# Mutating a minibinder against a MerR transcriptional regulator

Target sequence: MRIGELARATGTTPRALRHYEAAGLIASARASNGYRVYSPAAITRVRNIRHFLDAGLTLEDVAAFESCLDGDVATTSPSPAGLRVAHDRLAALDRRIAAQLEIRTRLANALAHHSIVGV

Starting binder sequence: DLRARIEGTTDELRSLLSIRRFFLRFFERGLESGSFESGEEEREARESIERFRRYKRRFRENIREDRRAR

Co-folded model of the target and the binder:
């Protein structure tokens, strides 16, 4: 598939895909007409890359997960390096989750208090 | 406004917990395959899995309590 098709299938942009390729995380071949073409396996790799990036990893960090990028994460055994990167980066994600839980609790308490006082 | 802000934090939490579940599955596989380099790293992974489970339980309880608080 061409880069535009891959971008649509994965919810990314061609610019992001070129960054992933430059980082060595996806690969393309050249068709006889000179266009870059990606195998269907690239869809899985890009989706896995996006999951890691959404969690706050850098592309450099994602390189530690390269052995997991071709398969379903639920069925692929992670590397020790990948486990270390995941562990180190989860602190920021967990802080974000804890903060949102606290904010929601405060808002819900404020709403409950407003209902008791107002009517 | 206040209820809209509650719904916004609820949506953010659902998104964040979905991403966190991806890592939970990753750590579960690491424990099953013995891929951690040390017992300290294994203990930290188990604590991380439990932390996610507590966040998810807390989130579900908060939603239920909102509906009961009248």
């Amino acid at each position: 598939m061409r880069i535009g098709e891959l971008a649509r299938a994965t919810g990314t942009t061609p610019r992001a895909l070129r960054h992933y390729e430059a980082a060595g995380l996806i690969a393309s071949a050249r068709a006889s007409n000179g266009y870059r073409v990606y195998s269907p396996a690239a869809i899985t790799r890009v989706r896995n890359i996006r999951h890691f990036l959404d969690a706050g990893l850098t592309l450099e960090d994602v390189a530690a997960f390269e052995s997991c990028l071709d398969g379903d994460v639920a069925t692929t055994s992670p590397s020790p390096a990948g486990l270390r990167v995941a562990h180190d980066r989860l602190a920021a994600l967990d802080r974000r989750i804890a903060a949102q839980l606290e904010i929601r609790t405060r808002l819900a308490n404020a709403l409950a208090h407003h209902s008791i006082v107002g009517v | 406004d206040l209820r809209a802000r509650i719904e916004g934090t609820t949506d953010e939490l659902r998104s964040l917990l979905s991403i966190r579940r991806f890592f939970l599955r990753f750590f579960e596989r690491g424990l099953e395959s013995g891929s951690f380099e040390s017992g300290e790293e294994e203990r930290e992974a188990r604590e991380s899995i439990e932390r996610f489970r507590r966040y998810k339980r807390r989130f579900r309880e908060n939603i239920r309590e909102d509906r009961r608080a009248r």

The target is a DNA-binding MerR transcriptional regulator from Actinomycetes, and the binder is a helical protein of 70 residues. The site follows a helical stretch of the target from Pro80 to Leu111, where nonpolar residues such as Leu90 and Ile97 lie among charged ones such as Asp94, Arg96 and Arg104. It also takes in a patch around the target's Phe52 and Phe65 and its loop from Val73 to Ser79. The binder's first helix supplies most contacts, supported by its connecting loop and second helix.

All structures and binding effects here are computed predictions, not measurements. Each design mutates the current lead, the best binder so far, which is initially the starting sequence.

## Design 1: E12R and F27I

When E12R and F27I are applied, binding is predicted to stay about the same. Binder position 12 trades a salt bridge with target Arg96 for a hydrogen bond to target Gln100. The smaller binder Ile27 keeps target Leu90 but loses Leu83, Ala86 and His87. Neither mutation is carried forward.

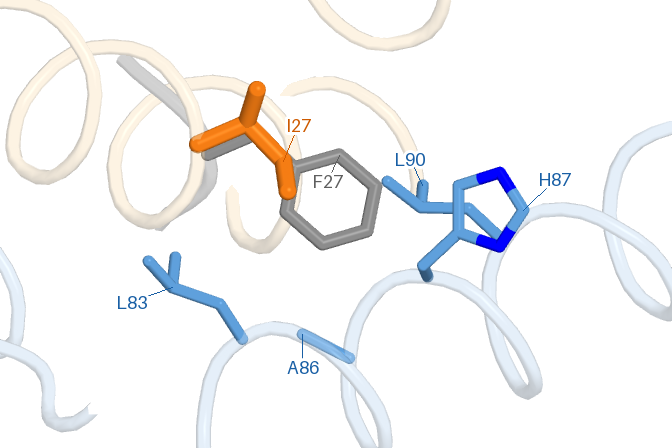
F27I beside target Leu83, Ala86, His87 and Leu90, with the old side chain gray, the new one orange and target residues blue. Throughout, dashed lines are the polar contacts of just the one model drawn; the discussion ignores those that don't recur across predictions.

## Design 2: L13W and S48M

The model suggests that L13W with S48M leaves affinity lower than before. In the binder's first helix, Trp13 keeps target Ile97 and Leu101 but loses Gln100 and Arg104. In its second, Met48 reaches target His87, Leu90 and Ala91. Binder Leu17 and Arg20 both lose target Ile97, so the added bulk may disturb neighboring packing.

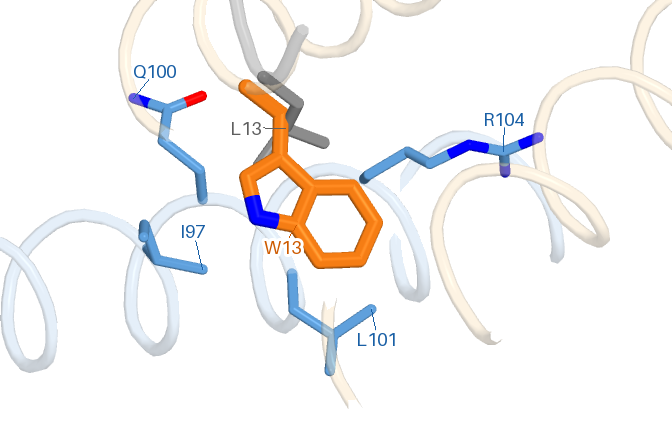
L13W beside target Ile97, Gln100, Leu101 and Arg104.

## Design 3: F36Q and F59Q

With F36Q and F59Q introduced, predicted affinity falls sharply. In the current lead, the loop's Phe36 rests on target Leu83, and the second helix's Phe59 on target Leu101. The variant cannot be placed reliably, so its contacts are unknown. Polar glutamines plausibly make poor partners for these leucines, though they could also unsettle the binder's fold.

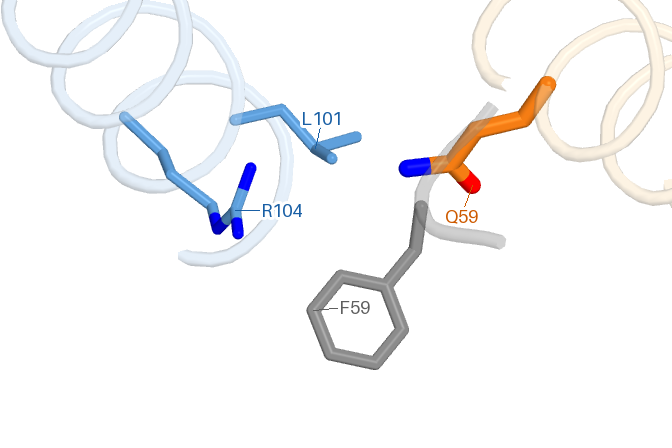
F59Q laid onto the earlier design's pose, beside target Leu101 and Arg104.

## Design 4: R5W and G30V

Bearing R5W and G30V, the binder is expected to bind less strongly. Binder position 5 touches target Leu107 either way. Binder Val30 presses on target Pro78, which glycine only grazed, while binder Ser35 loses its hydrogen bond to that proline's backbone and binder Phe26 loses target Gly82 and Leu83. Crowding near the target loop is a possible cause.

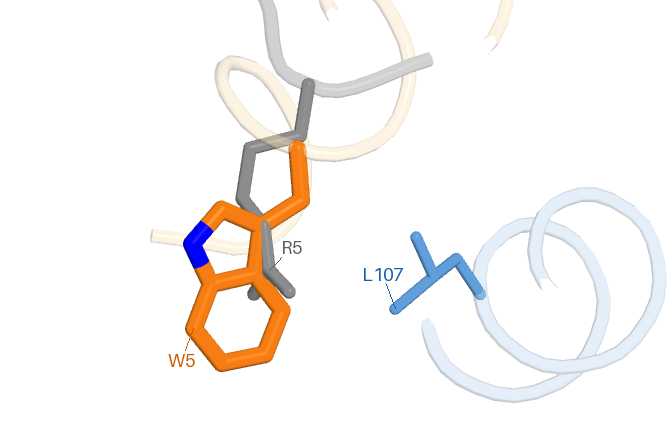
R5W beside target Leu107.

## Design 5: F27L and E44S

The F27L and E44S variant's modelled engagement with the target remains steady. Binder Leu27 holds target Leu83 and His87 but gives up Ala86 and Leu90. Binder Ser44 still hydrogen-bonds to target His87, now through a backbone contact. A new salt bridge between binder Glu41 and target Arg84 may offset the lost packing. The current lead stays.

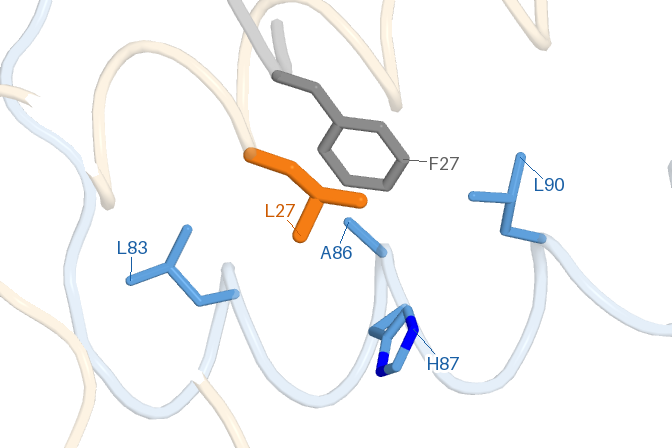
F27L beside target Leu83, Ala86, His87 and Leu90.

## Design 6: I6V

If I6V goes ahead, the current lead is predicted to be matched, so the mutation is set aside. Shorter by a carbon, binder Val6 keeps target Leu107 and gains Ala108 while losing Arg104 and Leu111. This end of the first helix seems to tolerate a smaller aliphatic side chain.

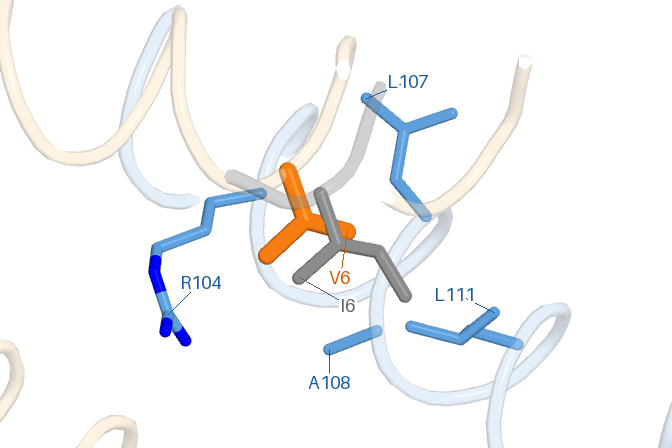
I6V beside target Arg104, Leu107, Ala108 and Leu111.

## Design 7: I19V and R29K

When I19V and R29K are applied, predicted binding is essentially unchanged. Binder Val19 leaves target Asp54, keeps Ala55 and picks up His51, Phe52 and Leu93. Binder Lys29 lies against target Val73 and Pro78, without arginine's hydrogen bond to the backbone of target Ala74. These conservative swaps rearrange contacts to no evident benefit, and neither is kept.

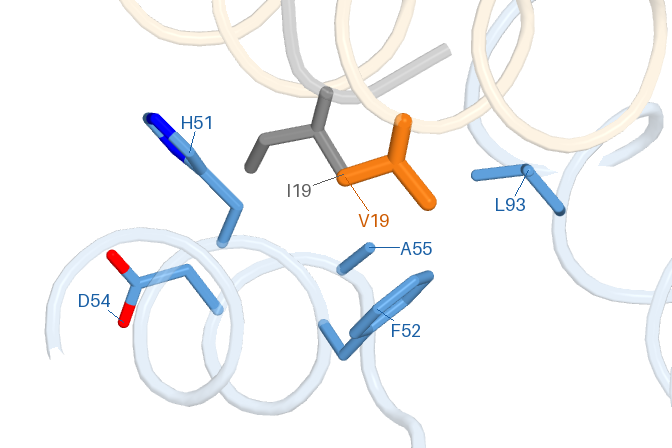
I19V beside target His51, Phe52, Asp54, Ala55 and Leu93.

## Design 8: R5E and Y55L

The model suggests that R5E with Y55L leaves affinity where it was. Binder position 5 still meets target Leu107 despite the charge reversal, as might be expected of a contact made by the side chain's carbon atoms. On the binder's second helix, Leu55 retains target Ile97 but lacks tyrosine's reach to Asp94 and Leu101. The current lead stands.

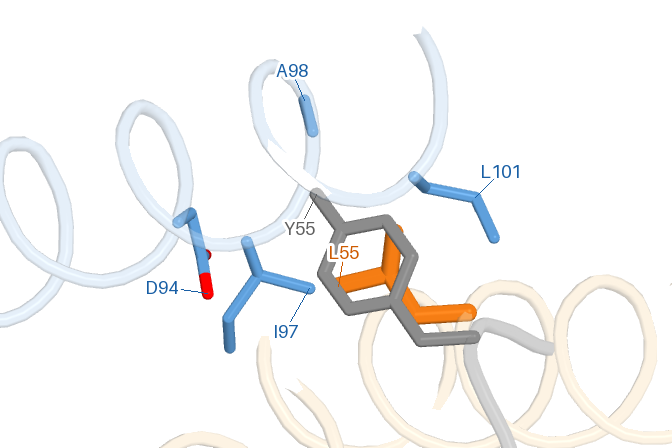
Y55L beside target Asp94, Ile97, Ala98 and Leu101.

## Design 9: T10W and L16W

With T10W and L16W introduced, computed affinity falls. Binder Trp10 leans on target Arg104 where threonine made a hydrogen bond. Binder Trp16 touches target Leu93, Arg96 and Ile97, just as leucine did. Nearby, binder Leu13 loses target Arg104 and binder Leu17 loses target Ile97, suggesting that the large rings interfere with how the first helix sits.

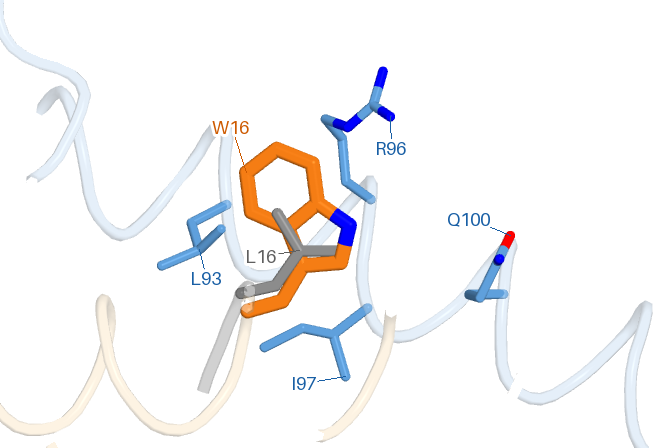
L16W beside target Leu93, Arg96, Ile97 and Gln100.

## Design 10: I19D

Bearing I19D, the binder is predicted to bind more strongly, and this design becomes the current lead. Binder Ile19 lay against target Asp54 and Ala55, whereas Asp19 touches target Leu93. On the binder's second helix, Tyr55 gains a hydrogen bond to target Asp94, and Asn62 gains one to target Arg104, while some first-helix packing is lost.

As the only mutation, I19D earns the credit, but a carboxylate beside a leucine does not explain the gain. A small shift in the binder's position may favor the distant hydrogen bonds.

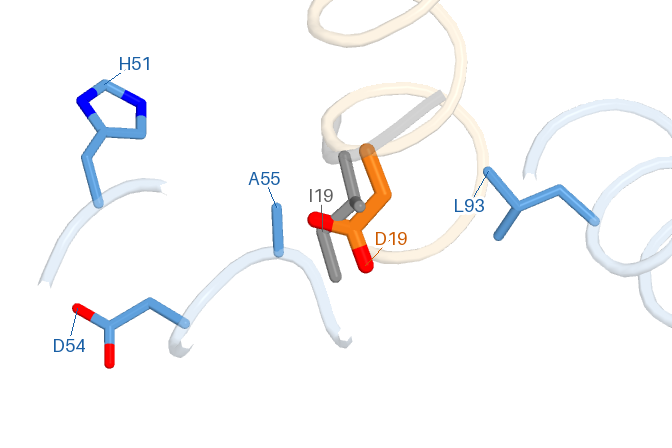
I19D beside target His51, Asp54, Ala55 and Leu93.

## Design 11: F26V and F36L

The F26V and F36L variant's engagement with the target is expected to fade. Binder Val26 keeps target Phe65 and Pro78 and adds Ala86, but loses Phe52. Binder Leu36 still meets target Leu83, while neighboring Glu37 loses target Pro80. The missing aromatic contact may matter, although the two mutations cannot be separated.

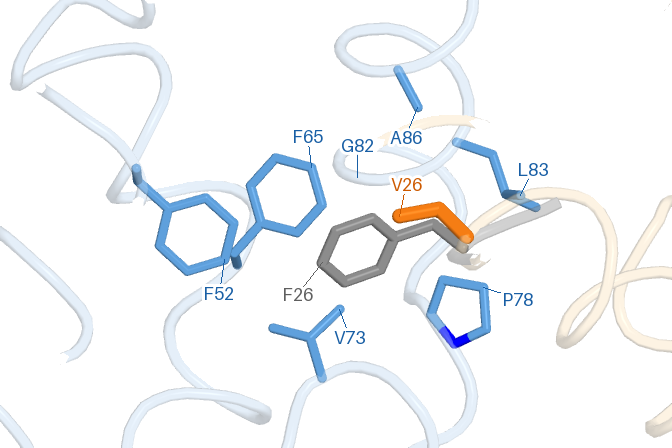
F26V beside target Phe52, Phe65, Pro78 and Ala86.

## Design 12: F27W and S48T

If F27W and S48T go ahead, the current lead is predicted to remain by far the better binder. Binder Trp27 keeps target His87 and Leu90 but loses Ala86, and binder Thr48 makes firmer contact with target Leu90. Farther away, target Arg104 loses a hydrogen bond from binder Asn62 and a salt bridge from binder Glu65. Since smaller residues are tolerated at binder position 27, crowding around target Leu90 is a reasonable inference.

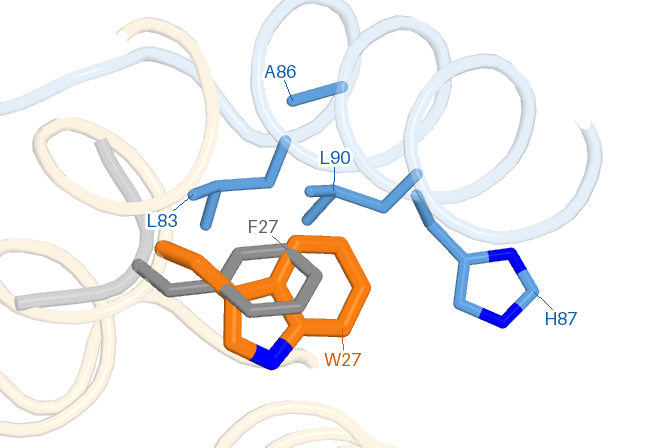
F27W beside target Leu83, Ala86, His87 and Leu90.

## Design 13: T9A

When T9A is applied, modelled binding stays level, and the mutation is not kept. Binder Ala9 touches target Arg104 as threonine did, so the hydroxyl appears dispensable. Binder Asn62 and Glu65 lose their polar links to that arginine here too, which suggests that such losses alone do not explain design 12.

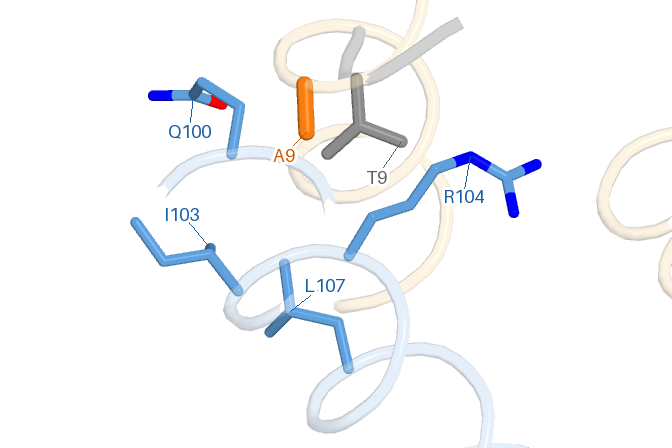
T9A beside target Gln100, Ile103, Arg104 and Leu107.

## Design 14: I6L and L16Q

The model suggests that I6L with L16Q leaves affinity about the same. Binder Leu6 preserves isoleucine's packing, adding target Ala108 and a backbone hydrogen bond with target Arg104. Binder Gln16 meets target Arg96 and Ile97 as leucine did, and this partly polar setting may suit either side chain. The current lead is unchanged.

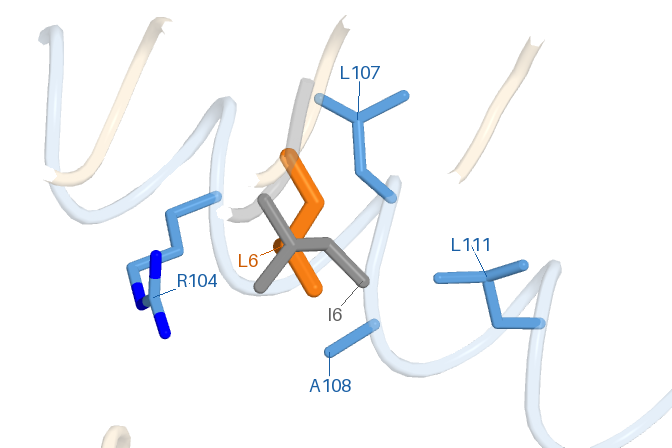
I6L beside target Arg104, Leu107, Ala108 and Leu111.

## Design 15: L2F and F27L

With L2F and F27L introduced, predicted affinity holds steady. Near the binder's N-terminus, Phe2 adds target Leu107 to its existing partners Ala110 and Leu111. Binder Leu27 keeps target Leu90 but loses Ala86 and His87. Leucine again seems acceptable at this position, but neither mutation is adopted.

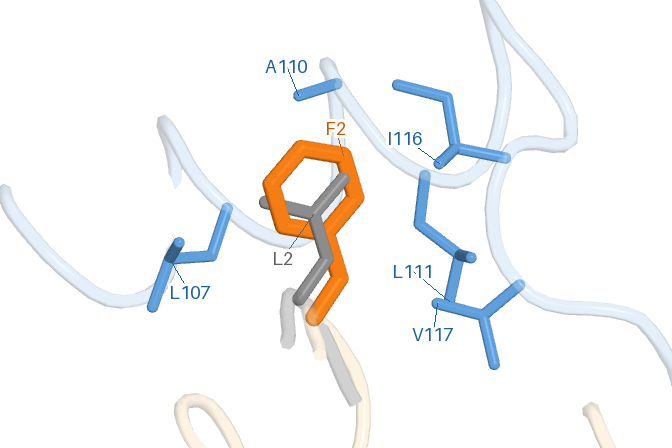
L2F beside target Leu107, Ala110 and Leu111.

## Design 16: S33D and S35T

Bearing S33D and S35T, the binder is expected to bind more strongly, and both mutations join I19D in the current lead. At the end of the binder's first helix, Asp33 hydrogen-bonds to target Ser77, as serine did. In the binder's loop, Ser35 only skimmed the surface, whereas Thr35 settles against target Ser79, Pro80 and Leu83. Threonine's extra methyl group plausibly improves the fit, though this design isolates neither change.

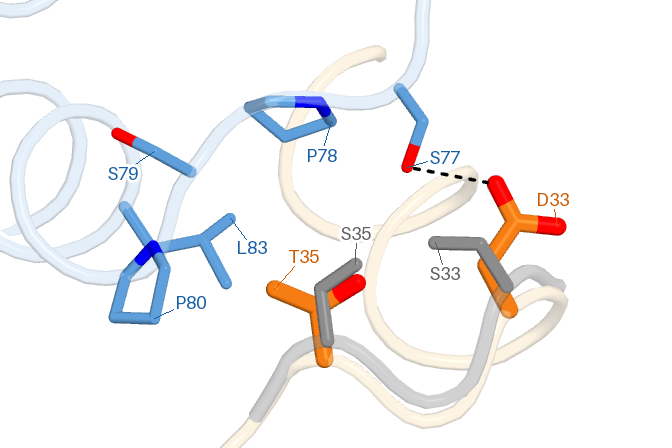
S35T and S33D beside target Ser77, Pro78, Ser79, Pro80 and Leu83.

## Design 17: R20I and F36D

The R20I and F36D variant's predicted engagement with the target drops steeply. Binder Ile20 still touches target Leu90, Leu93 and Ile97 but cannot form arginine's salt bridge with target Asp94. Binder Asp36 leaves target Leu83 without finding a stable partner, and binder Thr35 loses its packing as well. Both the broken charge pair and the loosened loop probably contribute.

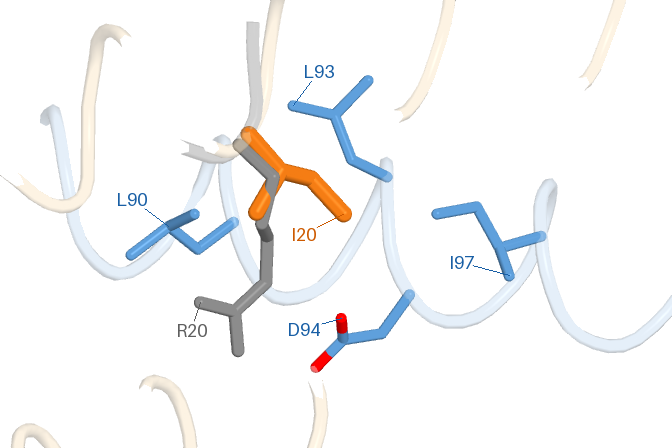
R20I beside target Leu90, Leu93, Asp94 and Ile97.

## Design 18: E12H and F23W

If E12H and F23W go ahead, the current lead is expected to stay the better binder. Binder His12 hydrogen-bonds to target Gln100 but lacks the salt bridge to target Arg96. Binder Trp23 keeps phenylalanine's partners and adds target Phe65 and Val85, while binder Phe22 loses target Val73. Design 1 tolerates losing the same salt bridge, so suspicion falls tentatively on the larger ring. More contacts need not mean a better fit.

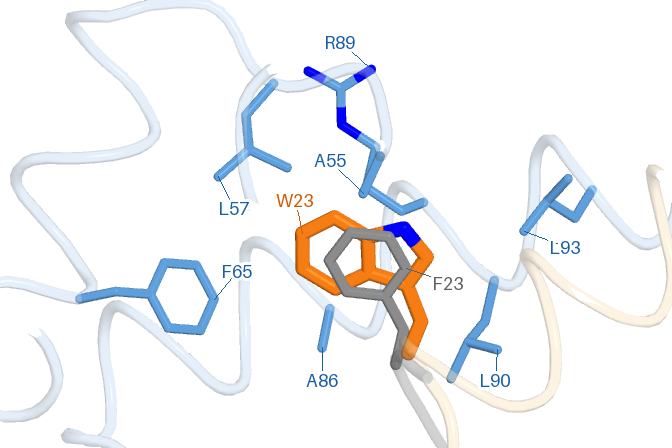
F23W beside target Ala55, Leu57, Phe65, Ala86, Arg89 and Leu90.

## Design 19: T9I and D33S

When T9I and D33S are applied, predicted binding is about the same, and the current lead stays. Binder Ile9 keeps target Arg104 and adds Gln100 and Ile103, while binder Ser33 now only brushes target Ser77. Undoing S33D at no apparent cost points toward S35T as the useful change in design 16, although T9I could be masking a loss.

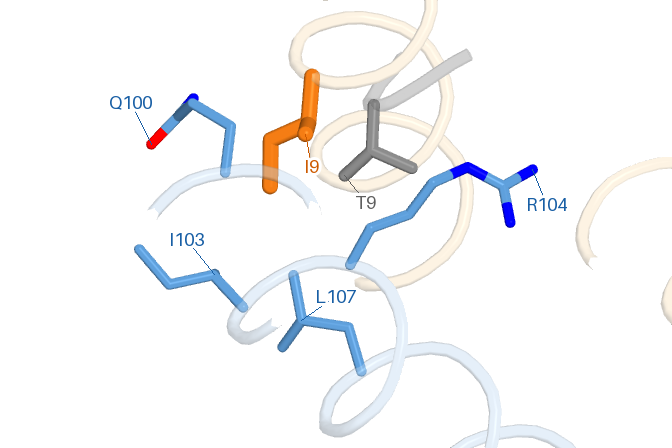
T9I beside target Gln100, Ile103, Arg104 and Leu107.

## The final design and what the target wants

The best binder overall is design 16, which carries I19D, S33D and S35T. It is predicted to bind far better than the starting sequence, and its interface is modelled with confidence.

Final binder sequence: DLRARIEGTTDELRSLLSDRRFFLRFFERGLEDGTFESGEEEREARESIERFRRYKRRFRENIREDRRAR

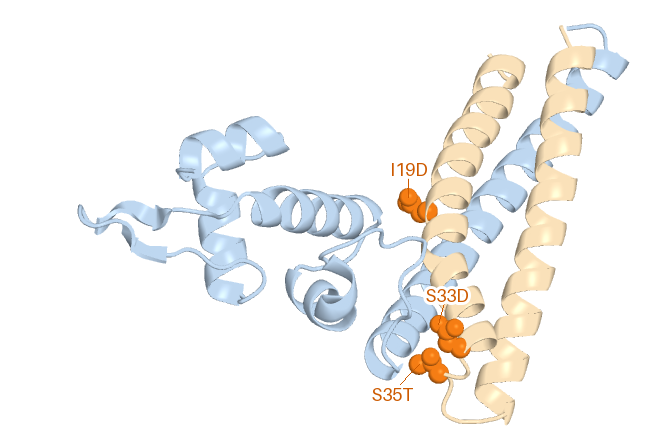
The final complex, with the target pale blue, the binder pale orange and the side chains that differ from the start as orange spheres.

The predictions favor a binder whose first helix lays a nonpolar face along the target, with Ile6 and Leu13 toward one end and Phe22, Phe23 and Phe26 toward the other. Charge pairs flank this face, notably binder Arg20 and Arg51 with target Asp94, and binder Glu65 and Asp66 with target Arg104. Aspartate is favored at binder position 19, for reasons the contacts leave unclear. In the binder's loop, the favored arrangement sets Thr35 and Phe36 against target Leu83, while nearby binder Asp33 hydrogen-bonds to target Ser77.

The predictions leave room for aliphatic residues at binder positions 6 and 27, alanine or isoleucine at 9, and glutamine at 16. They disfavor adding tryptophan along the first helix, enlarging binder Gly30 or Ser48, shrinking Phe26, removing the charge of Arg20, and making Phe36 or Phe59 polar. Each of these warnings comes from paired mutations, so individual blame is uncertain. Taken together, the predictions favor keeping the aromatic contacts and the central salt bridge while making small changes around them.